# Design review: a minibinder against the small subunit of assimilatory nitrite reductase

## The starting design and how it sat

The target was the small subunit of assimilatory nitrite reductase (NAD(P)H) from Pseudomonadota, part of an enzyme that reduces nitrite so its nitrogen can be assimilated. The chain used may be one domain of it.

Target sequence: MSNLATDYPAETTPAHHEDWLPIGHLDDIPRQGARVVARPEGDDIAIFRTADDALFAIGNRCPHQGGPLDQGLVHGHRVTCPLHGWRIQLEQGEAVAPDQGCVPRFPIRRDDRGNLYVRLTPVDAVKDAPET

The binder was a 91-residue minibinder.

Starting design: MKKEKPVIKGRFKKEILSNGTIQFRILVDFIDKNGIPMRDSIVLSPEGYEPKDDEKILKTIEIEFEEYKKEVKEYVGDIDVEKILLKAMLE

Structure prediction before any mutation:
């Protein structure tokens, strides 16, 4: 019998992109680390916490060859993919020149007590969701 | 709805930074209290450790993992920290 992963709760997962999924507390994410959150469909979301406590939610699959970004080195507001060293700028989800490519960005929100919420539908143009 | 225990899988990675220091990463796969599969990627020292500090490194890993365990335990129940650390050290 499989674990809870085979019971991914479609009914308790946000059915629409406006719903905020609770993903824990800011203190759950060590600085220069990440929490990865599975989606029912699509790539996992990586939520990064930088050394200056900025939060970024981006697709966890490097645009080059799918390296797991959560296992990369976080420095400043960039993550370096562990496979081939592509640097991804966290605010925009874009590879740093001369590399090209991007990952989806996801809305993330932090409440007054440090609880974190993410939406599972990516955004195109919003850099750092304004409702932190 | 079922009451099966969440599965926790830990992986330990030793990483060598460009300046030659050693960095340790713990990857913990778990199911949160809402049934959502998650993984935490934890860097135990962003600055890294000198290679000569192996005993100190092990003690530091135990201390930092105990802090992380307190928070994960609320979501996923008890985990065998000693077993996870021993397994990680063998890789």
């Amino acid at each position: 019998m499989s674990n809870l992963a085979t019971d991914y709760p479609a009914e308790t997962t946000p059915a629409h992109h406006e719903d905020w999924l609770p993903i824990g507390h800011l203190d759950d994410i060590p600085r220069q680390g990440a929490r990865v959150v599975a989606r029912p469909e699509g790539d996992d979301i990586a939520i990064f916490r930088t050394a200056d406590d900025a939060l970024f939610a981006i697709g966890n699959r490097c645009p080059h060859q799918g390296g797991p970004l959560d296992q990369g080195l976080v420095h400043g507001h960039r993550v370096t993919c562990p496979l081939h060293g592509w640097r991804i700028q966290l605010e925009q989800g874009e590879a740093v020149a001369p590399d090209q490519g991007c990952v989806p960005r996801f809305p993330i929100r932090r409440d007054d007590r440090g609880n974190l919420y993410v939406r599972l539908t990516p955004v195109d143009a919003v850099k750092d969701a304004p409702e932190t | 709805m079922k009451k099966e225990k969440p599965v926790i899988k830990g992986r330990f990675k030793k990483e060598i930074l460009s300046n030659g220091t050693i960095q340790f990463r713990i990857l913990v796969d778990f199911i949160d209290k809402n049934g959502i599969p998650m993984r935490d990627s934890i860097v135990l020292s962003p600055e890294g450790y000198e290679p000569k500090d192996d005993e100190k490194i092990l003690k530091t890993i135990e201390i930092e993992f105990e802090e992380y365990k307190k928070e994960v335990k609320e979501y996923v129940g008890d985990i065998d920290v000693e077993k996870i650390l021993l397994k990680a050290m063998l890789e």

All structures and binding effects here are computed estimates, not measurements, and would need testing at the bench.

In the starting model, the binder's third strand paired with target strand 32–37. Backbone hydrogen bonds linked binder Pro37, Arg39 and Ser41 to target Ala38, Val36 and Ala34. Around them, binder Arg39 formed a salt bridge with target Asp70, binder Asp40 formed one with target Arg35, and binder Met38 lay against target Ile23, Arg35 and Val37. On the binder's second strand, Arg25 and Leu27 covered target Gln71.

## Lys2Leu + Glu4Ser + Ser41Glu

The variant Lys2Leu + Glu4Ser + Ser41Glu was predicted to impair binding severely, so the parent sequence stayed as it was. Lys2 and Glu4, in a loop, had no steady target contact. Ser41, on strand 3, had hydrogen-bonded to the backbone of target Asp70. The variant could not be placed reliably on the target; the bulk of Glu41 in a spot that held a small serine may have contributed.

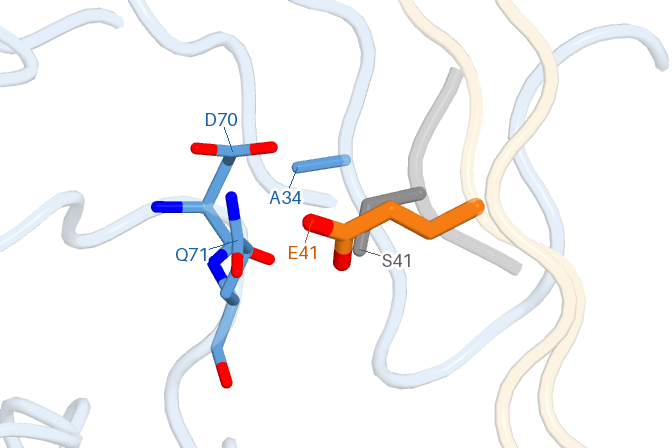
Ser41Glu, laid onto the earlier pose, near target Ala34, Asp70 and Gln71; the old side chain is gray, the new one orange and the target's residues blue. Dashes in these pictures mark polar contacts in a single prediction; some don't hold up in repeat predictions, and the text doesn't count them.

## Leu17Val + Phe30Glu + Ile42Trp

With Leu17Val + Phe30Glu + Ile42Trp, predicted affinity was higher, and all three replacements entered the parent sequence. Phe30, on strand 2, had made only light contact with target Arg35; Glu30 formed a salt bridge with it, as opposite charges would allow. Val17 met target Leu73, which Leu17 had not, while Trp42 kept isoleucine's contact with target Pro30. The pose also shifted, bringing binder Pro51 and Asp53 to target His75, so no single replacement can be credited.

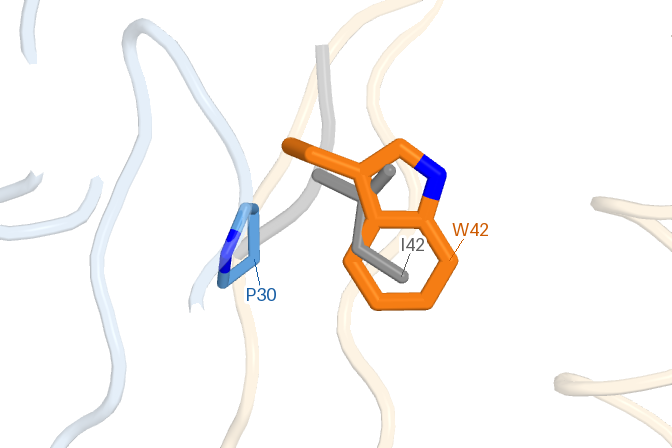
Ile42Trp beside target Pro30.

## Gly10Ala + Val17Leu + Ser45Ala

The variant Gly10Ala + Val17Leu + Ser45Ala was expected to be a far weaker binder, and the parent sequence was kept. Only Val17, on strand 1, had a steady contact beforehand, against target Leu73. Leucine is one carbon larger and equally nonpolar, so side-chain chemistry alone does not explain the large drop. The model gave no dependable placement from which to read new contacts.

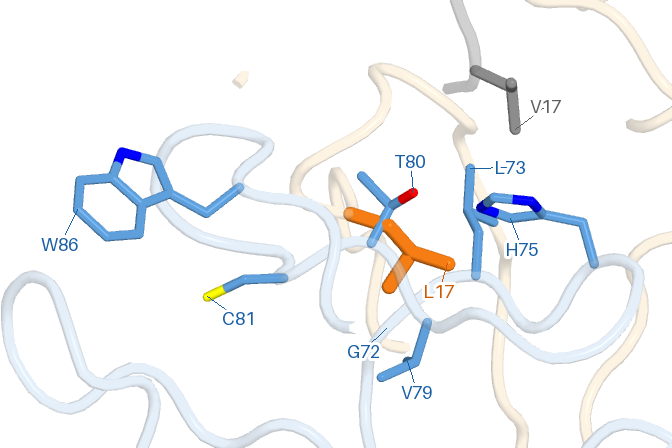
Val17Leu, laid onto the earlier pose, near target Gly72, Leu73, His75, Val79, Thr80, Cys81 and Trp86.

## Arg25His + Asp40Ala + Ile57Asn

Arg25His + Asp40Ala + Ile57Asn was predicted to be strongly deleterious, and none of it was carried forward. In the parent, Arg25 hydrogen-bonded to the backbone of target Asp70, Gln71 and Gly72; His25 kept only the bond at Gln71. Ala40 lost the salt bridge with target Arg35, having no charge to offer. Asn57, in a loop, kept contact with target Pro82 but not Leu73. Any of these losses could have mattered.

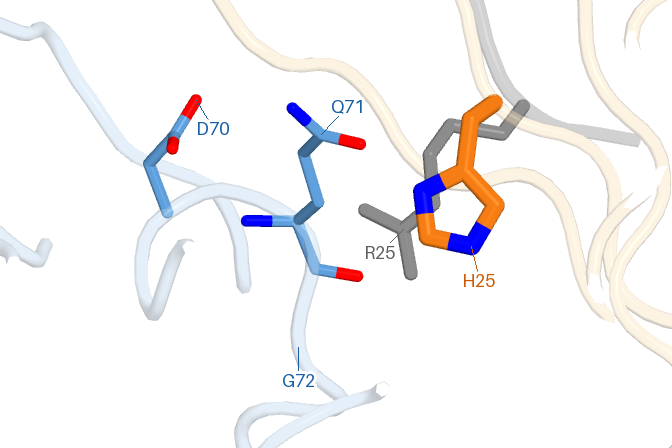
Arg25His near target Asp70, Gln71 and Gly72.

## Arg25Lys + Gly35His + Pro51Asp

For Arg25Lys + Gly35His + Pro51Asp, predicted affinity was far lower, and the parent sequence was retained. Lys25 preserved the positive charge but hydrogen-bonded only to the backbone of Gln71, which suggests that charge alone did not replace arginine's wider bonding. Asp51 lost proline's contact with target His75, and His35 found no steady partner. The pose moved as well, so the blame cannot be divided.

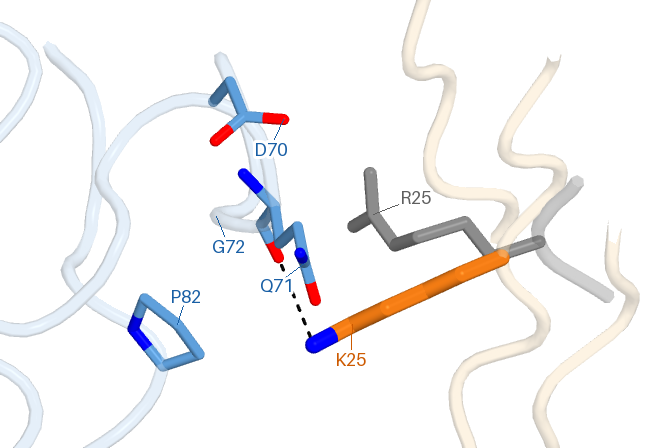
Arg25Lys near target Asp70, Gln71, Gly72 and Pro82.

## Lys13Arg + Arg39Gln + Asp40Glu

Lys13Arg + Arg39Gln + Asp40Glu was predicted to weaken binding by a wide margin, leaving the parent sequence unchanged. Arg13 still hydrogen-bonded to target Gln71, and Glu40 still bridged to target Arg35, though it now lay near the like charge of target Asp28. Gln39 kept the backbone pairing with target Val36 but lost the salt bridge with Asp70. That lost charge pair is a plausible contributor.

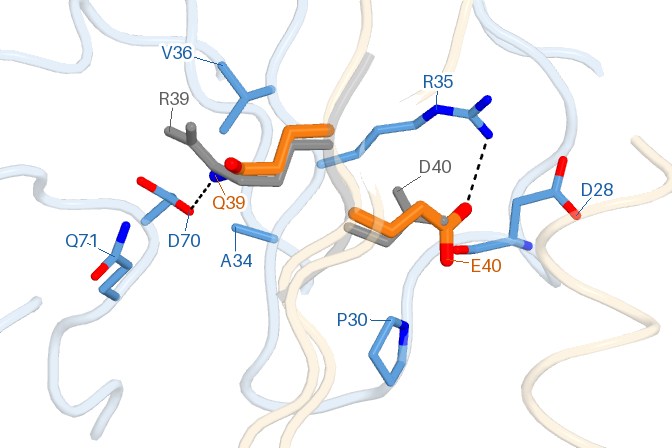
Arg39Gln and Asp40Glu near target Asp28, Pro30, Ala34, Arg35, Val36, Asp70 and Gln71.

## Arg25Val + Ile57Val

The pair Arg25Val + Ile57Val was expected to make a much weaker binder, and the parent sequence stood. Val57 still met target Leu73 and Pro82, as isoleucine had. Val25 kept only a light touch on target Gln71 and lost every hydrogen bond to the target backbone. Since valine's side chain cannot hydrogen-bond, position 25 is the likelier source of the loss, though the pair was not separated.

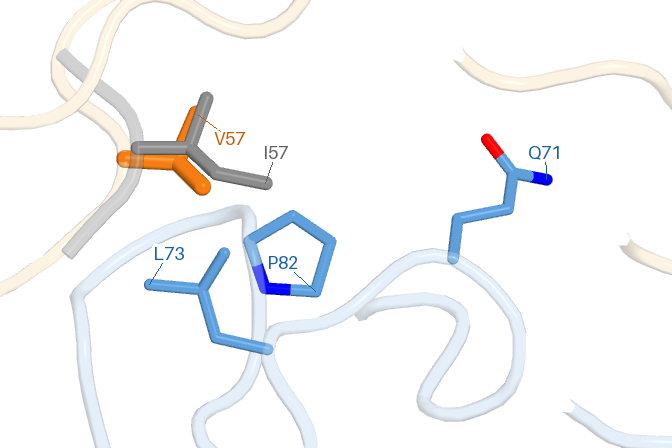
Ile57Val near target Gln71, Leu73 and Pro82.

## Arg25Thr + Ile36Val + Lys52Pro

Arg25Thr + Ile36Val + Lys52Pro was predicted to impair binding greatly, and it was not adopted. Thr25 still lay against target Gln71 but made none of arginine's hydrogen bonds. On strand 3, Val36 kept isoleucine's contacts with target Tyr8 and Leu21. Pro52 gained a hydrogen bond from its backbone to target Arg87, yet binder Asp53 lost its packing against target His75 and Arg78. Threonine's shorter side chain may explain part of the result.

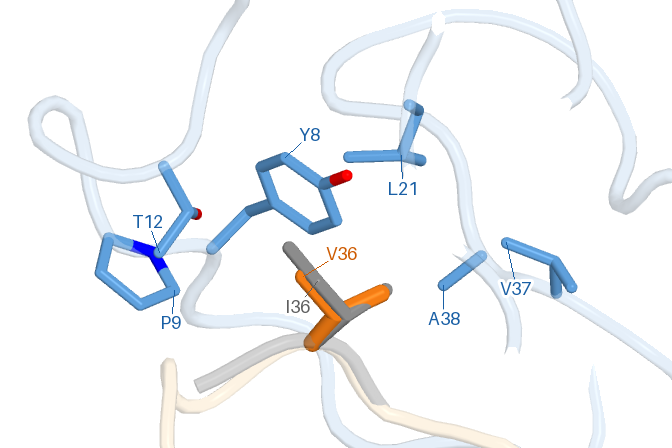
Ile36Val near target Tyr8, Pro9, Thr12, Leu21, Val37 and Ala38.

## Arg25Glu + Asp29Asn

Arg25Glu + Asp29Asn was predicted to be deleterious, by a plain rather than a large margin, so the parent sequence remained. Residue 29, on strand 2, had no steady target contact before or after. Glu25 still lay against target Gln71 but lost arginine's hydrogen bonds to the target backbone, the likeliest reason for the drop. A new bond from binder Gln23 to the backbone of target Gly72 did not make up for it.

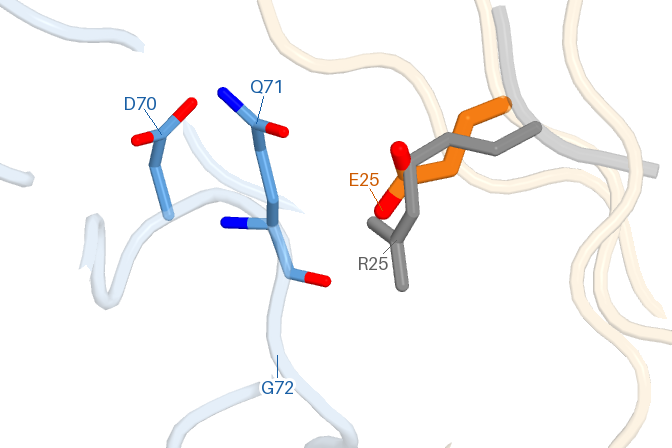
Arg25Glu near target Asp70, Gln71 and Gly72.

## Asn34Arg + Met38Asn

The variant Asn34Arg + Met38Asn had far lower predicted affinity, and the parent sequence was kept. Asn34, in a loop, had only brushed target Pro9 and Pro22. Met38, on strand 3, had covered target Ile23, Arg35 and Val37. Asparagine is smaller and polar, a poor substitute for methionine against the two nonpolar residues. No trustworthy complex emerged, and the two replacements were not tested apart.

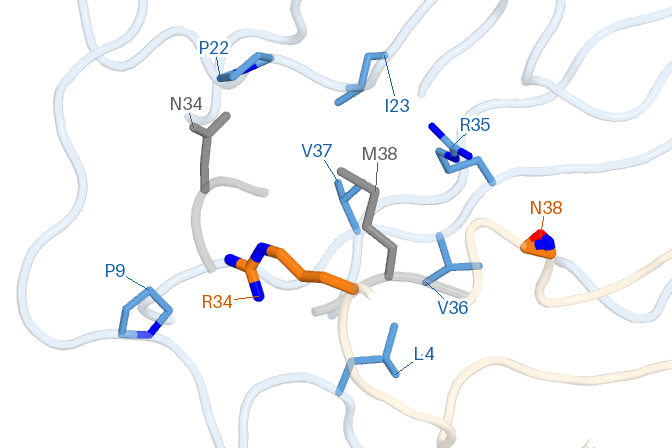
Met38Asn and Asn34Arg, laid onto the earlier pose, near target Leu4, Pro9, Pro22, Ile23, Arg35, Val36 and Val37.

## Lys13Arg + Asp32Glu + Arg39Glu

Lys13Arg + Asp32Glu + Arg39Glu was predicted to weaken binding heavily, and nothing was carried forward. The binder settled in a different pose, where Arg13 and Glu32 had no steady contact and residue 39 kept only a hydrogen bond from its backbone to target Gln32. Arg39 had bridged to target Asp70; glutamate puts a negative charge where a positive one had been, which may have disfavored the original pose.

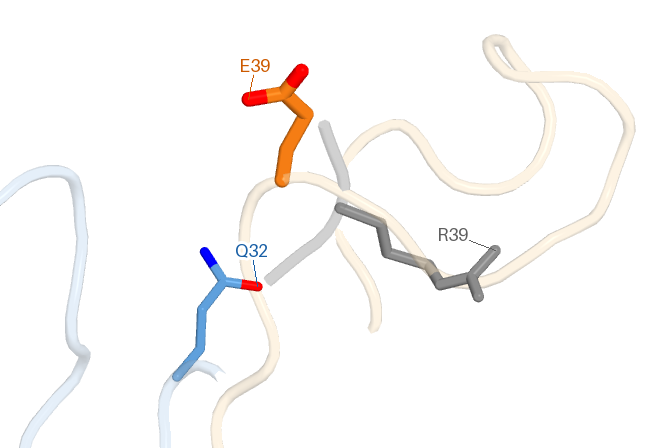
Arg39Glu near target Gln32, with the old binder laid onto the new pose.

## Arg25Met + Leu27Lys + Pro51Phe

Arg25Met + Leu27Lys + Pro51Phe was expected to be a far weaker binder, and the parent sequence went on unchanged. Arg25 and Leu27 had both covered target Gln71, and Pro51 had rested on target His75. Methionine cannot supply arginine's charge or its set of hydrogen bonds, a likely part of the problem. The variant had no reliable modelled placement, so the effects of Lys27 and Phe51 stayed unresolved.

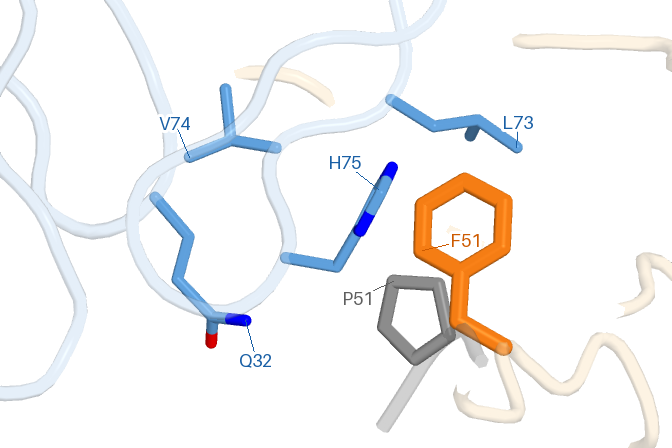
Pro51Phe, laid onto the earlier pose, near target Gln32, Leu73, Val74 and His75.

## Lys13Tyr + Ile36Leu + Arg39Trp

Lys13Tyr + Ile36Leu + Arg39Trp was predicted to be severely deleterious, and the parent sequence was retained. Three contact residues changed at once: Lys13 had hydrogen-bonded to target Gln71, Ile36 had met target Tyr8 and Leu21, and Arg39 had bridged to target Asp70. Tryptophan carries no charge to keep that bridge, which may have contributed. The resulting pose was too uncertain to interpret.

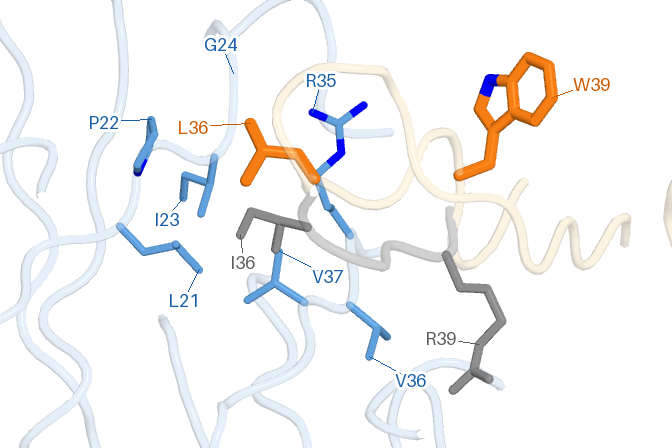
Arg39Trp and Ile36Leu, laid onto the earlier pose, near target Leu21, Pro22, Ile23, Gly24, Arg35, Val36 and Val37.

## Lys52Arg + Lys56Arg

Lys52Arg + Lys56Arg was predicted to be neutral, and the parent sequence was not updated. Both loop replacements preserved positive charge. Arg52 touched target His75 as lightly as lysine had. Arg56 gained a hydrogen bond to the backbone of target His84 but came close to the like charge of target Arg87, which may have offset the gain.

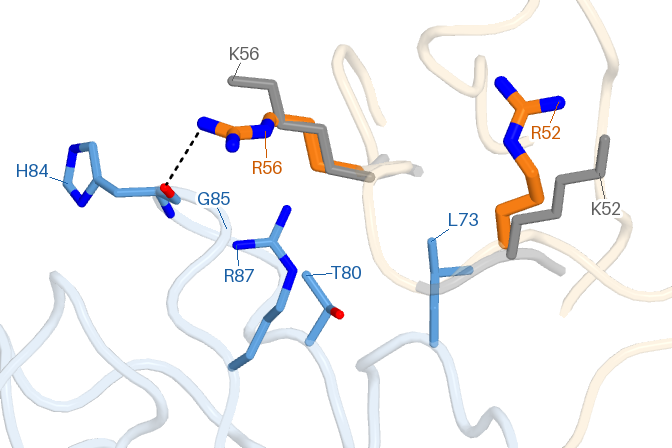
Lys56Arg and Lys52Arg near target Leu73, Thr80, His84, Gly85 and Arg87.

## Trp42Ile + Glu55Val + Tyr68Leu

Trp42Ile + Glu55Val + Tyr68Leu was predicted to improve binding, and all three joined the parent sequence, returning position 42 to its starting residue. Ile42 held the same contact with target Pro30. Val55, in a loop, touched target Leu73 and Thr80 as lightly as glutamate had, and residue 68, on the helix, stayed clear of the target. Val17 even lost its contact with Leu73, so the contacts do not explain the gain.

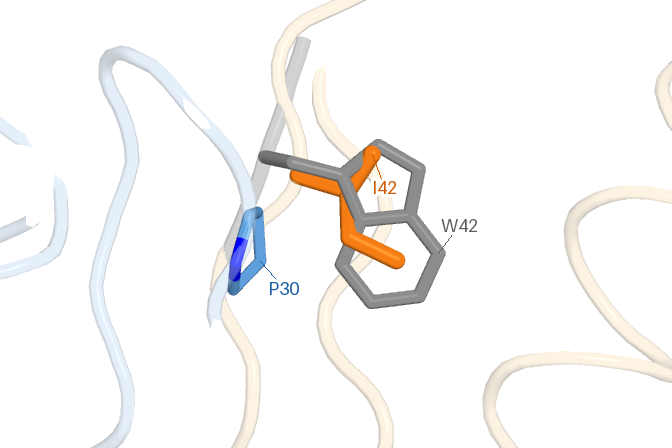
Trp42Ile beside target Pro30.

## Ile36Leu + Ser41Lys + Asp53Ser

Ile36Leu + Ser41Lys + Asp53Ser had much lower predicted affinity, and the parent sequence stayed in place. Asp53, in a loop, had formed salt bridges with target Arg78 and Arg87, which uncharged serine cannot do. At position 41, lysine put a long side chain where a small one had bonded to the backbone of Asp70. No dependable pose resulted, and the three effects could not be separated.

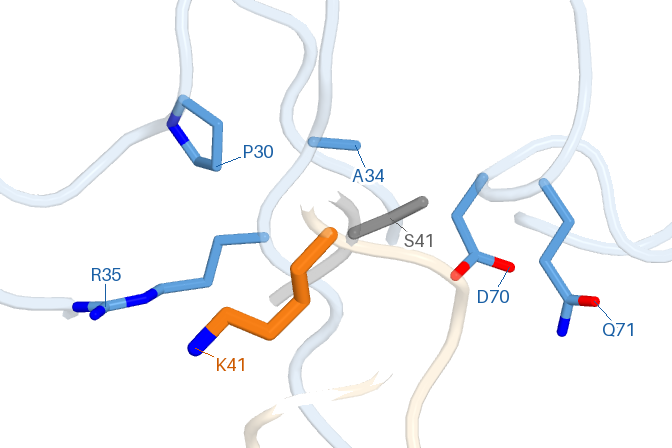
Ser41Lys, laid onto the earlier pose, near target Pro30, Ala34, Arg35, Asp70 and Gln71.

## Val43Thr + Pro46Lys

Val43Thr + Pro46Lys was predicted to strengthen binding, and both replacements were carried forward. Val43, near the end of strand 3, had only grazed target Gln32; Thr43 hydrogen-bonded to its backbone, using a hydroxyl that valine lacks. Residue 46 made no steady contact before or after. The threonine bond is a reasonable explanation, but the pair was never split.

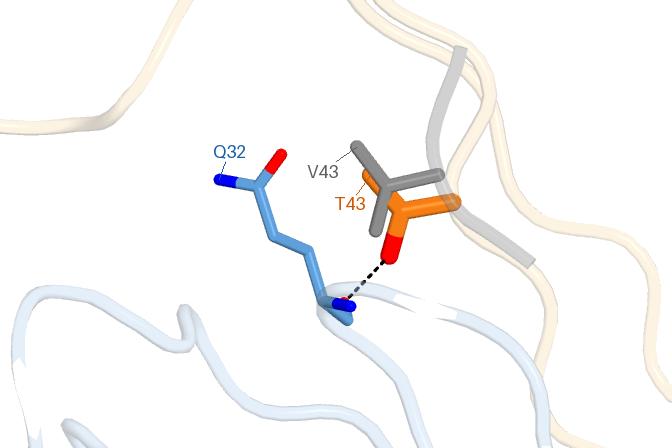
Val43Thr beside target Gln32.

## Val7Gly + Gly10Ala + Asn34Lys

Val7Gly + Gly10Ala + Asn34Lys left predicted affinity about the same, and the parent sequence was kept. Residues 7 and 10 had no steady target contact in either version. Lys34 lay against target Pro22 more firmly than asparagine had, while binder Asp40 lost its contact with target Pro30. These small changes may have cancelled out.

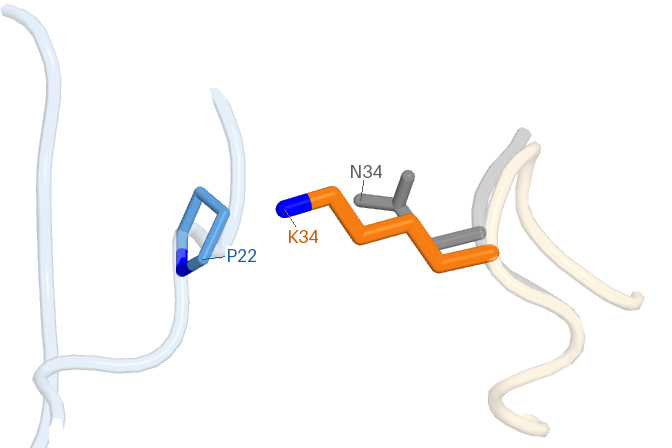
Asn34Lys beside target Pro22.

## Ser45Ala + Thr60Val

Ser45Ala + Thr60Val was also predicted to be neutral and was not adopted. Residue 45, in a loop, and residue 60, on strand 4, had no steady target contact before or after, which fits the lack of effect.

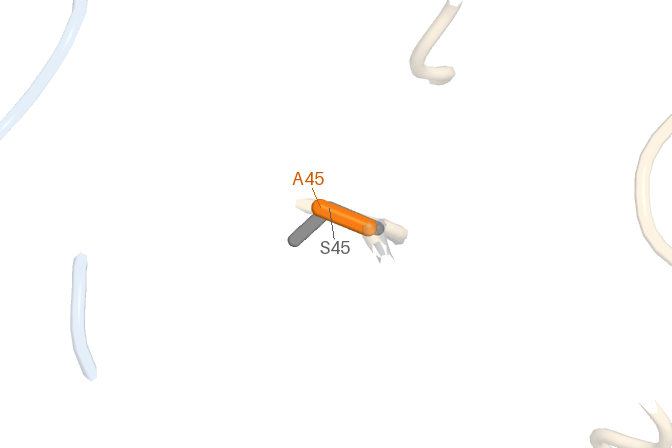
Ser45Ala, with no target residue close enough to be drawn.

## The final design

The best design was the parent sequence after Val43Thr + Pro46Lys. Relative to the start, it carried Leu17Val, Phe30Glu, Val43Thr, Pro46Lys, Glu55Val and Tyr68Leu, with Ile42 restored. It was expected to be a far stronger binder than the starting design.

Final design: MKKEKPVIKGRFKKEIVSNGTIQFRILVDEIDKNGIPMRDSITLSKEGYEPKDDVKILKTIEIEFEELKKEVKEYVGDIDVEKILLKAMLE

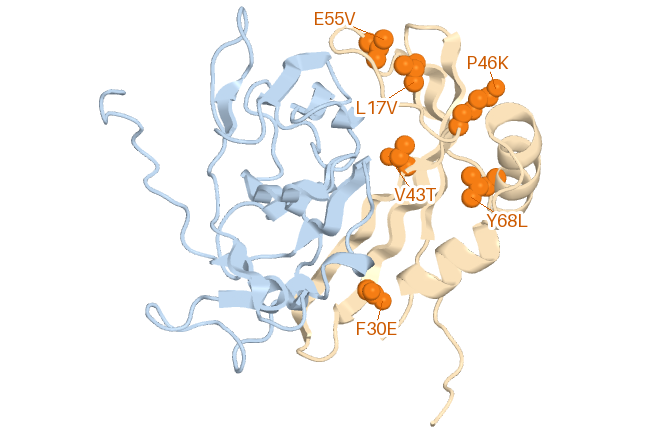
The whole final complex, with the target pale blue, the binder pale orange and the side chains that differ from the start shown as orange spheres.

## What this target wants from a binder

The predictions favored arginine at binder position 25, where it bonds to the backbone of target Gln71 and Gly72. Histidine, lysine, valine, threonine, glutamate and methionine all lost ground there, always alongside other replacements; the glutamate variant's only companion was a residue without target contact.

Strand 3 carried the center of the interface. The predictions favored a positive residue at 39 facing target Asp70, a negative one at 40 facing Arg35, a small polar one at 41 and a nonpolar one at 38. Every variant that changed these positions fared worse, but none changed one alone. Threonine at 43 looked useful for reaching the backbone of Gln32.

In the loop, Asp53 suited target Arg78 and Arg87, while Pro51 and Ile57 covered the nonpolar surface around Leu73. Evidence for these three came only from mixed variants.

What the predictions disfavored was losing charge at 39, placing long side chains at 41, or trading Arg25 for anything tried. Positions without target contact, such as 45 and 60, appeared tolerant. The gains that came with residues 17, 30, 55 and 68 remain unassigned, and testing those replacements singly would be the most informative next step.